Designing a minibinder against GreA

The target is the bacterial transcription elongation factor GreA: MADEVMLSREGYDKLAKELEMLKMVERPRIADNIREAKSHGDLRENAMYHEAKLNQQRLEGRIADLEKTLQFAKVIDPSQMSGAHLGSRVKLADLEWGGELTIDLVGAFEADPLEDRISITSPMGAALLEKNVGDEIEVEAPAGTQRYRILAID

The starting design is a 69-residue minibinder: SAIKEIVEILEEEMEKIDLPTKEKLEELKKIMYELAKENGLSDDEVAELEKRFMTAFKRFRIRKMLASQ

Backbone model:
């Protein structure tokens, strides 16, 4: 599977705005700082030059990280989804064993089964997407098929 | 306490289980009642033990299910 990064619309826009700011504002500013530092002569002993170069390295690293993240991003738009979606808290009735469980639907990087945070890319998460209260899902697990009914979605 | 020690023993036995089936649950329940009897638990203490055990087993089962995700 490609390394897709799942983002909300707001998350994507925030990162894209940061990337634009870094490219259009910070990159030129740091380039100017380097030019100014070079005008002082002895670059080996110039703390201003060394600081500016370190800032450039950090900047270019952040830009590369953001470009990669946005290149592989897939935007999940709540308005395009009915029922359970990224960010939903879903209450389920366990049809095999009785009782209830509550899980949070999150992106793959936020998944933590010990905290009941389930990735929307997992079999259970995917089965819940766009389902509504009253719907039933089946999830394949090593112990066999598990059946759940959606009791509530927040 | 005896309840805490019994729960710890049952949790150790749970970790040996690959598939948390109903058969495995009944096997663990049998052990639970045997340990309760050996430790002289009152009816109220057995009820509390049952509650803690079922909570632990359901959590274990959910953890196994979710880990397979």
């Amino acid at each position: 599977m490609a390394d897709e990064v799942m983002l909300s619309r707001e998350g994507y826009d925030k990162l894209a705005k940061e990337l634009e700011m870094l490219k259009m504002v910070e990159r030129p500013r740091i380039a100017d700082n380097i030019r100014e530092a070079k005008s002082h002569g002895d670059l080996r002993e110039n703390a201003m030059y060394h600081e500016a170069k370190l800032n450039q390295q950090r900047l270019e690293g952040r830009i590369a990280d953001l470009e990669k993240t946005l290149q592989f991003a897939k935007v999940i738009d709540p308005s395009q989804m009915s029922g359970a979606h990224l960010g939903s808290r879903v209450k389920l009735a366990d049809l095999e064993w009785g009782g209830e469980l509550t899980i949070d639907l999150v992106g793959a990087f936020e998944a933590d089964p010990l905290e009941d945070r389930i990735s929307i890319t997992s079999p259970m998460g995917a089965a819940l997407l766009e389902k509504n209260v009253g719907d039933e899902i089946e999830v394949e697990a090593p112990a066999g098929t598990q059946r759940y009914r959606i009791l509530a979605i927040d | 306490s005896a309840i805490k020690e019994i729960v710890e023993i049952l949790e150790e036995e749970m970790e040996k289980i690959d598939l948390p089936t109903k058969e495995k649950l009944e096997e663990l329940k049998k052990i639970m009642y045997e340990l309760a009897k050996e430790n002289g638990l009152s009816d109220d203490e057995v009820a509390e033990l049952e509650k803690r055990f079922m909570t632990a087993f359901k959590r274990f089962r959910i953890r196994k299910m979710l880990a397979s995700q």

The target site includes strand residues Asp94, Leu101 and Val139, loop residues Trp97, Pro113 and Leu114, and helical Met124. All structures and binding outcomes here come from computer prediction rather than measurement. Each step changes the reference, the best binder so far, and is compared with it.

1. Q: Arg61, in the binder's third helix, forms a salt bridge with target Asp94 and rests against Trp97. What does R61K do? A: It is predicted to weaken binding, and no reliable pose emerges. Lysine keeps the charge, so arginine's reach and flat guanidinium group probably matter. The start remains the reference.

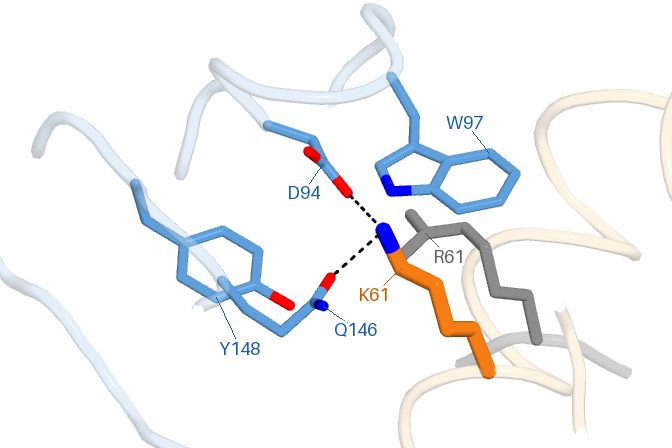
R61K near target Asp94 and Trp97, with the old side chain gray, the new one orange and target residues blue. Here and below, any dashes link polar atoms that lie close in one sampled model; the text counts only contacts that most of the models share.

2. Q: Binder loop residue Leu19 touches target Pro142, while Met65 in helix 3 meets Val139, Ala141 and Gln146. How does L19N/M65R fare? A: It ranks lower, with an uncertain pose. A charge at 65 may suit this largely nonpolar patch poorly, though either change could be responsible.

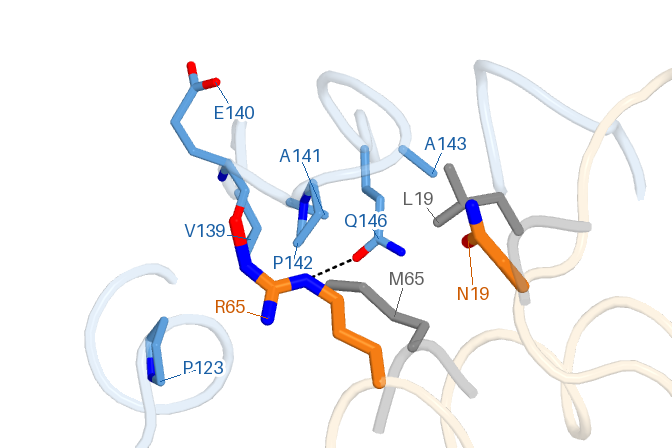
L19N/M65R near target Val139, Ala141, Pro142 and Gln146.

3. Q: In helix 3, Thr55 has no steady partner and Arg63 contacts target Leu114. What follows from T55S/R63F? A: The pair is expected to enhance affinity and becomes the reference. Phe63 spans target Pro113 and Leu114, while binder Leu66 gains Asp116 and Ala67 gains Pro113. Ser55 still lacks a partner. Wider coverage of this loop may help, but neither change is tested alone.

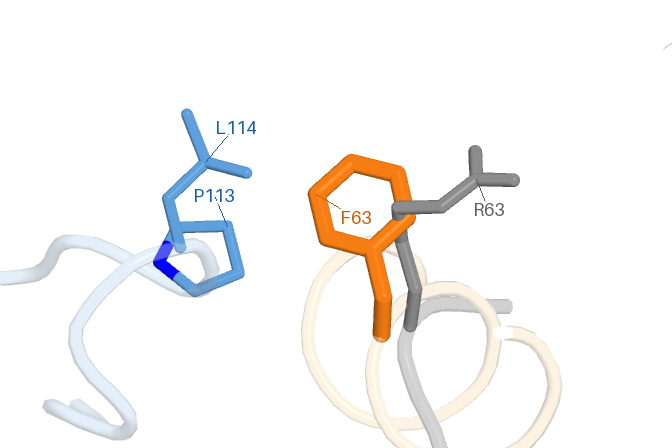
R63F beside target Pro113 and Leu114.

4. Q: Lys58 in helix 3 hydrogen-bonds to the backbone of target Glu100, and Phe63 covers Pro113 and Leu114. What about K58M/F63R? A: This is predicted to strengthen binding and is carried forward. Met58 nestles among target Leu92, Asp94, Glu100, Leu101 and Tyr148, plausibly filling a partly hydrophobic hollow better than lysine. The restored Arg63 keeps both loop contacts, and Ser55 now bonds to the Glu100 backbone. Binder Met54 gains Gly98 and Arg59 gains Leu101, while Ile62 leaves Leu101 and Leu66 leaves Ile103 and Asp116.

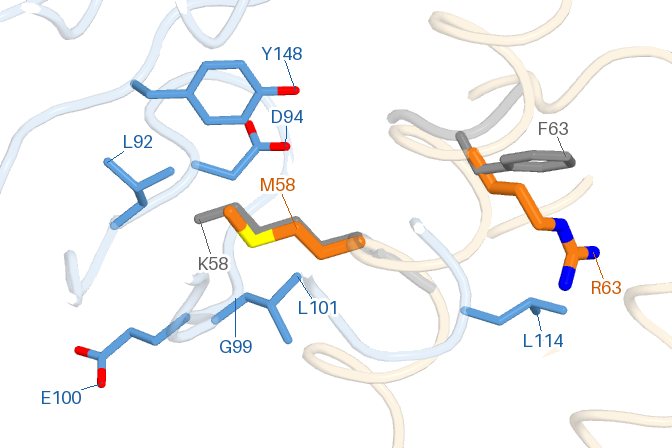
K58M/F63R near target Leu92, Leu101, Leu114 and Tyr148, with the old binder laid onto the new pose.

5. Q: Along helix 3, Met54 touches target Gly98 and Ile62 touches Met124. How does M54L/I62T compare? A: It ranks far lower, with no dependable pose. Threonine may be too small and polar beside Met124, and the leucine could also contribute.

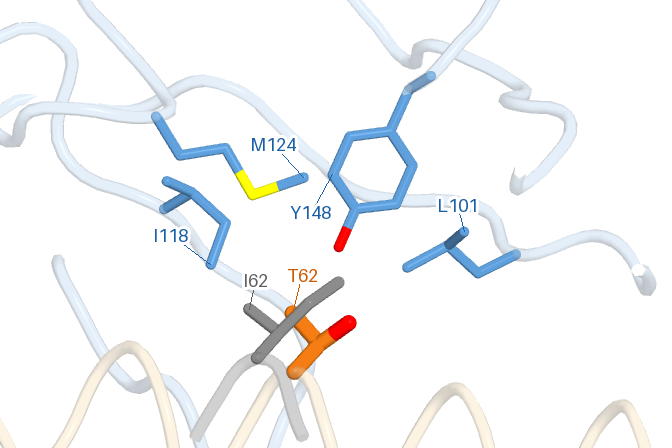
I62T near target Leu101, Ile118 and Met124.

6. Q: Lys22 in helix 2 and Arg61 both flank target Trp97, and Arg61 also pairs with Asp94. What does K22N/R61Y do? A: It is expected to reduce affinity sharply, and the binder shifts. Asn22 hydrogen-bonds to Trp97, and Tyr61 touches Trp97, Ala143 and Gln146. These contacts apparently cannot make up for losing the salt bridge, Ser55's backbone bond and Met58's contact with target Leu92.

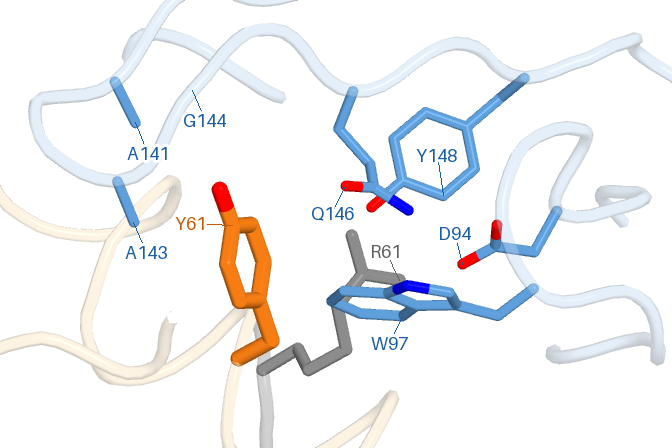
R61Y near target Asp94, Trp97, Ala143 and Gln146.

7. Q: Leu25 in helix 2 leans on target Trp97, and Met58 occupies the hollow by Leu101. What happens with L25W/M58W? A: Binding is predicted to weaken greatly, and the binder cannot be placed reliably. One or both bulky rings probably crowd the interface.

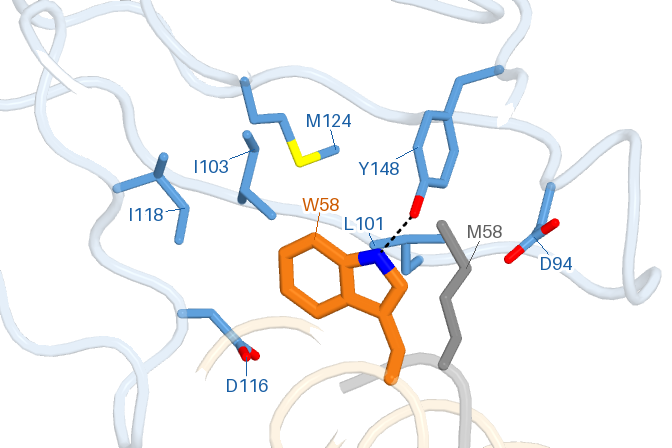
M58W near target Asp94, Leu101 and Tyr148.

8. Q: Ser55 bonds to the backbone of target Glu100, and Ile62 meets Met124. Where does S55A/I62A rank? A: Far lower, without a trustworthy pose. The pair removes a hydroxyl and hydrophobic bulk, and either loss may loosen the helix's hold.

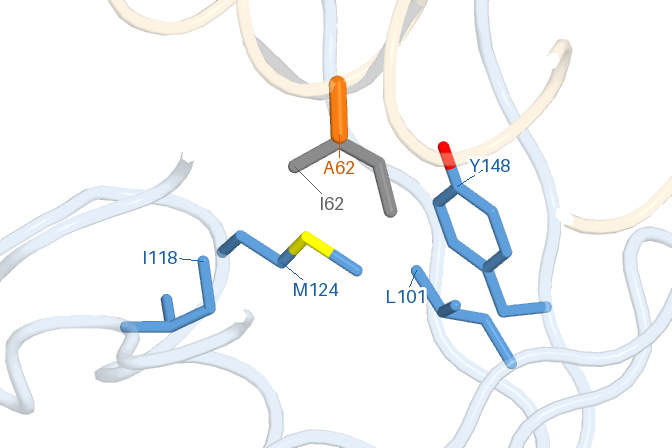
I62A near target Leu101 and Met124, with the variant laid onto the earlier pose.

9. Q: Leu25 and Arg61 both contact target Trp97, with Arg61 also bridging to Asp94. What comes of L25D/R61E? A: A large reduction in affinity is expected, and the pose is unresolved. Glu61 would likely repel Asp94, while Asp25 would put a charge against the target's aromatic ring.

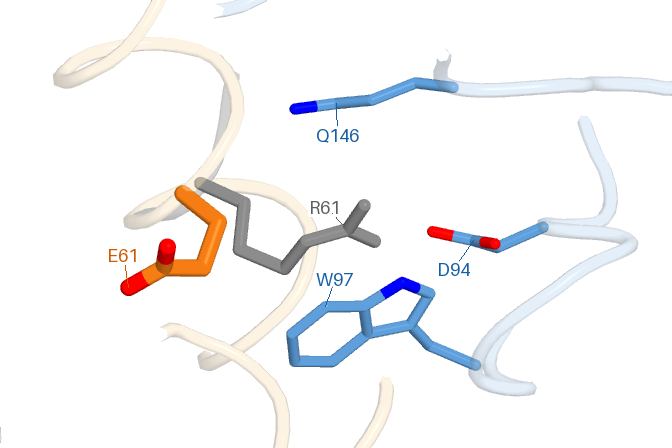
R61E near target Asp94 and Trp97, with the variant laid onto the earlier pose.

10. Q: Lys22 lies against target Trp97, and Leu66, late in helix 3, against Pro113. How does K22E/L66A do? A: It ranks lower. Glu22 still meets Trp97, but Ala66 only grazes Pro113. Thinner packing or repulsion from nearby target Glu96 could explain this.

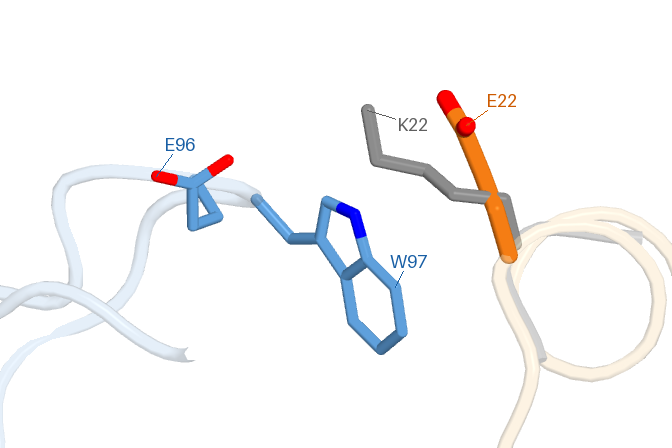
K22E beside target Glu96 and Trp97.

11. Q: Tyr33 in helix 2 has no lasting target contact, whereas Met65 touches target Met124, Val139 and Ala141. What is the effect of Y33F/M65L? A: The pair is predicted to weaken binding. Phe33 remains without a partner, and Leu65 keeps methionine's neighbors and adds Gln146, so the contacts do not explain the result.

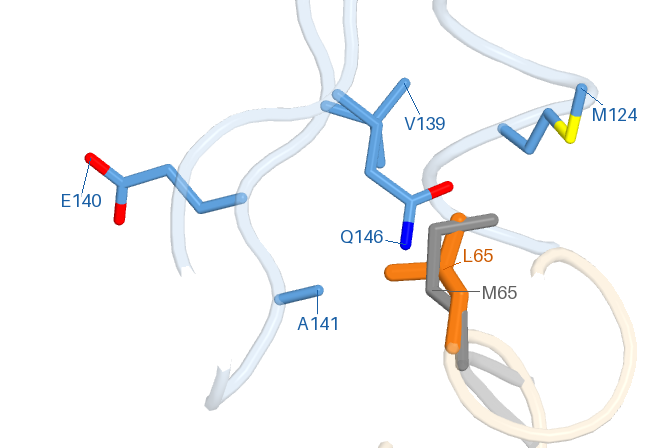
M65L near target Met124, Val139, Ala141 and Gln146.

12. Q: Met58 sits by target Leu92, Leu101 and Tyr148, and Leu66 by Pro113. What about M58R/L66W? A: This ranks far lower, and no clear binding mode appears. Arginine may bury a charge unfavorably, and tryptophan may be too large at 66.

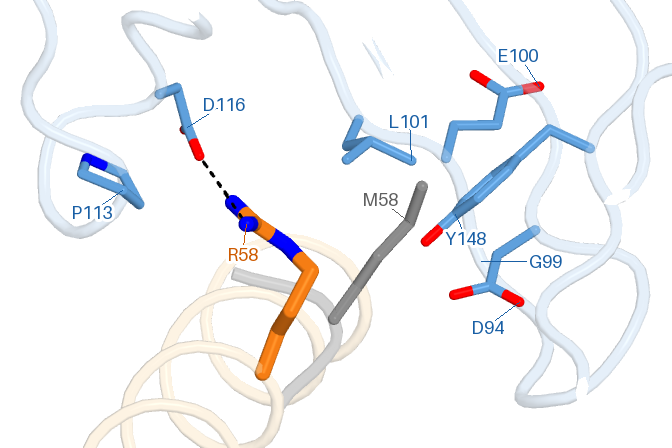
M58R near target Asp94, Leu101 and Tyr148.

13. Q: Met54 rests on target Gly98. What does M54I do alone? A: It is expected to reduce affinity. Ile54 touches both Gly98 and Gly99, while binder Met58 gains Gly99 and Ile62 gains Tyr148. These additions do not explain the decline, though an unbranched side chain may fit the glycines better and is generally more comfortable in a helix.

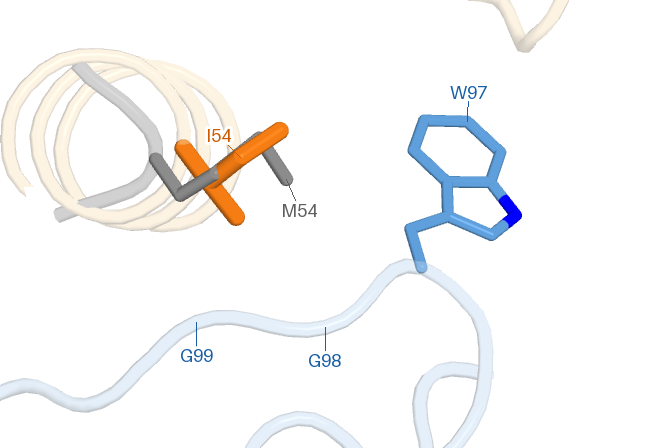
M54I beside target Trp97, Gly98 and Gly99.

14. Q: Met58 fills the hollow by target Leu101, and Ile62, one turn along, contacts Met124. How does M58A/I62A fare? A: It is predicted to weaken binding severely. Ala58 reaches only Gly99, and Ala62 merely brushes Leu101, Met124 and Tyr148. Binder Arg59 loses Leu101, although Met65 gains Gln146 and Leu66 gains Ile118. The short side chains probably leave the center of the interface underfilled.

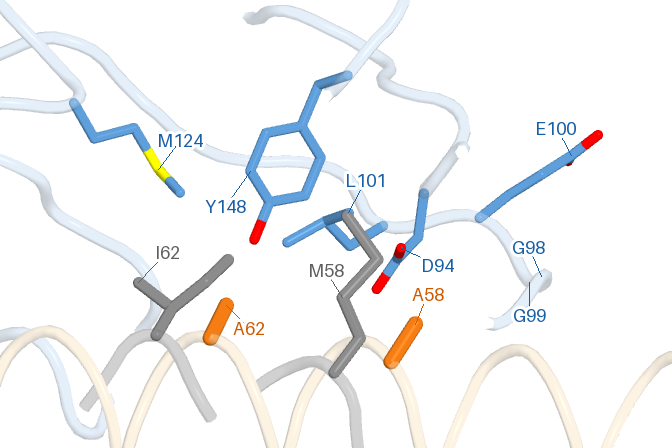
M58A/I62A near target Gly99, Leu101, Met124 and Tyr148.

15. Q: Binder loop residue Thr21 skims target Trp97, and Lys22 lies against it. Where does T21F/K22H rank? A: Much lower, with its placement in doubt. The new rings may crowd Trp97, or histidine may be a poor substitute for lysine's long chain.

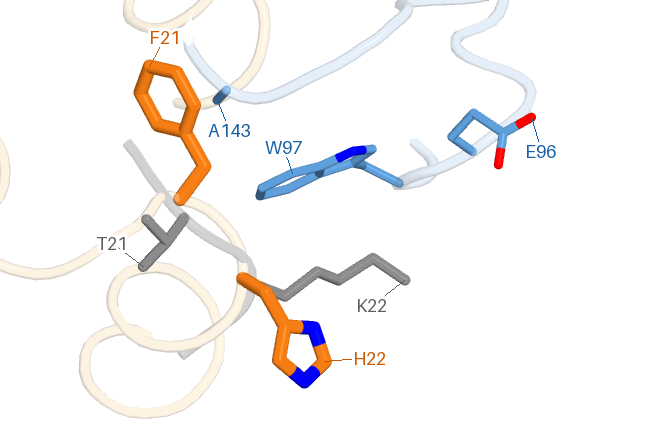
T21F/K22H near target Glu96 and Trp97, with the variant laid onto the earlier pose.

16. Q: In helix 3, Arg59 touches target Leu101 and forms a salt bridge with Asp116, while Ser68 touches Pro142. What follows from R59W/S68L? A: The pair is expected to reduce affinity greatly and yields no convincing pose. Tryptophan cannot form the salt bridge, a plausible cost, though added bulk at 68 may also interfere.

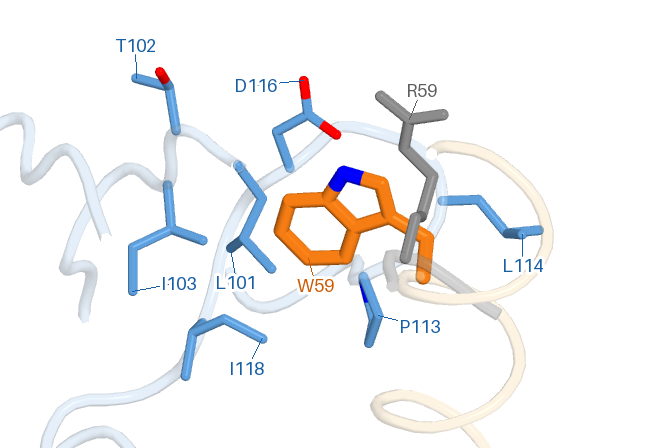
R59W near target Leu101 and Asp116.

17. Q: Loop residue Leu19 now touches target Ala143. What does L19E do? A: It is predicted to strengthen binding and becomes the reference. Glu19 has no steady target partner, while binder Met65 gains Gln146. The contacts offer little explanation, though glutamate may suit an exposed position. This also suggests that losing leucine was not itself the problem in step 2.

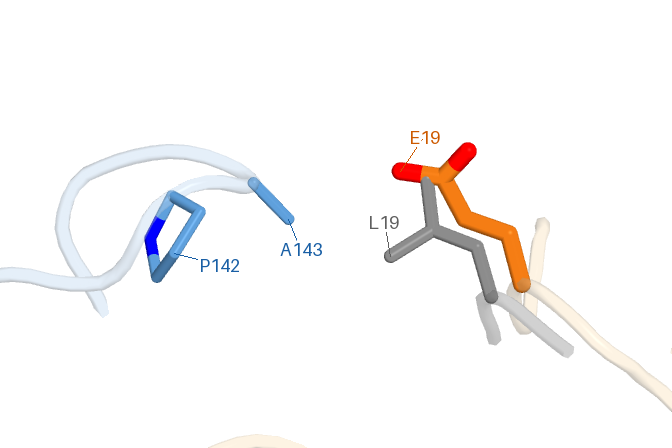
L19E near target Pro142 and Ala143.

18. Q: Met54 contacts target Gly98, and the binder's terminal Gln69 contacts Pro123. How does M54L/Q69M compare? A: It ranks lower. Leu54 only skims Trp97, Gly98 and Gly99, while Met69 meets Pro123 and Ala141, and binder Arg61 gains packing against Gln146. A poorer fit at 54 would agree with steps 5 and 13, but the changes are not separated.

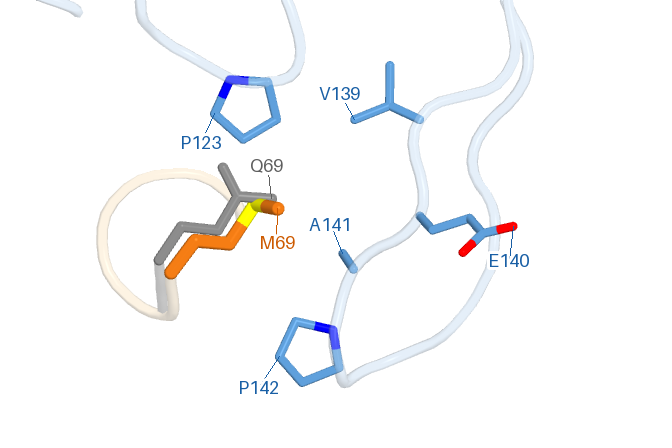
Q69M near target Pro123 and Ala141.

The best design comes from step 17, carries L19E/T55S/K58M, and ranks far higher than the start, with a confidently predicted interface: SAIKEIVEILEEEMEKIDEPTKEKLEELKKIMYELAKENGLSDDEVAELEKRFMSAFMRFRIRKMLASQ

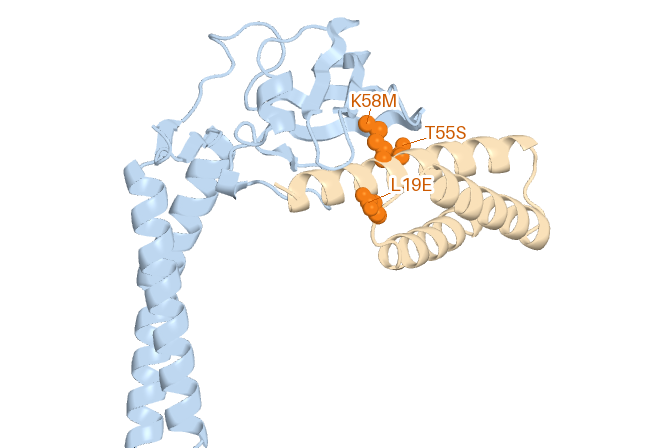
The final complex, with the target pale blue, the binder pale orange and side chains that differ from the start as orange spheres.

The predictions favor a binder whose third helix carries most of the interface. At its center, they favor flexible, hydrophobic Met58 by target Leu92, Leu101 and Tyr148, with Ile62 and Met65 covering Met124 and the Val139 patch. Around these, Arg61 and Arg59 pair with target Asp94 and Asp116, Ser55 bonds to the Glu100 backbone, and unbranched Met54 lies over Gly98. Binder Lys22, Leu25, Phe57 and Arg61 surround target Trp97, while Arg63 and Leu66 cover the Pro113 loop. At position 19, glutamate is favored over leucine.

The predictions argue against replacing Arg61, even with lysine, or putting a branched residue at 54. On the less specific evidence of paired changes, they also disfavor shrinking 58 or 62, making 58 charged or bulky, giving up Arg59, and placing acids or extra rings around target Trp97.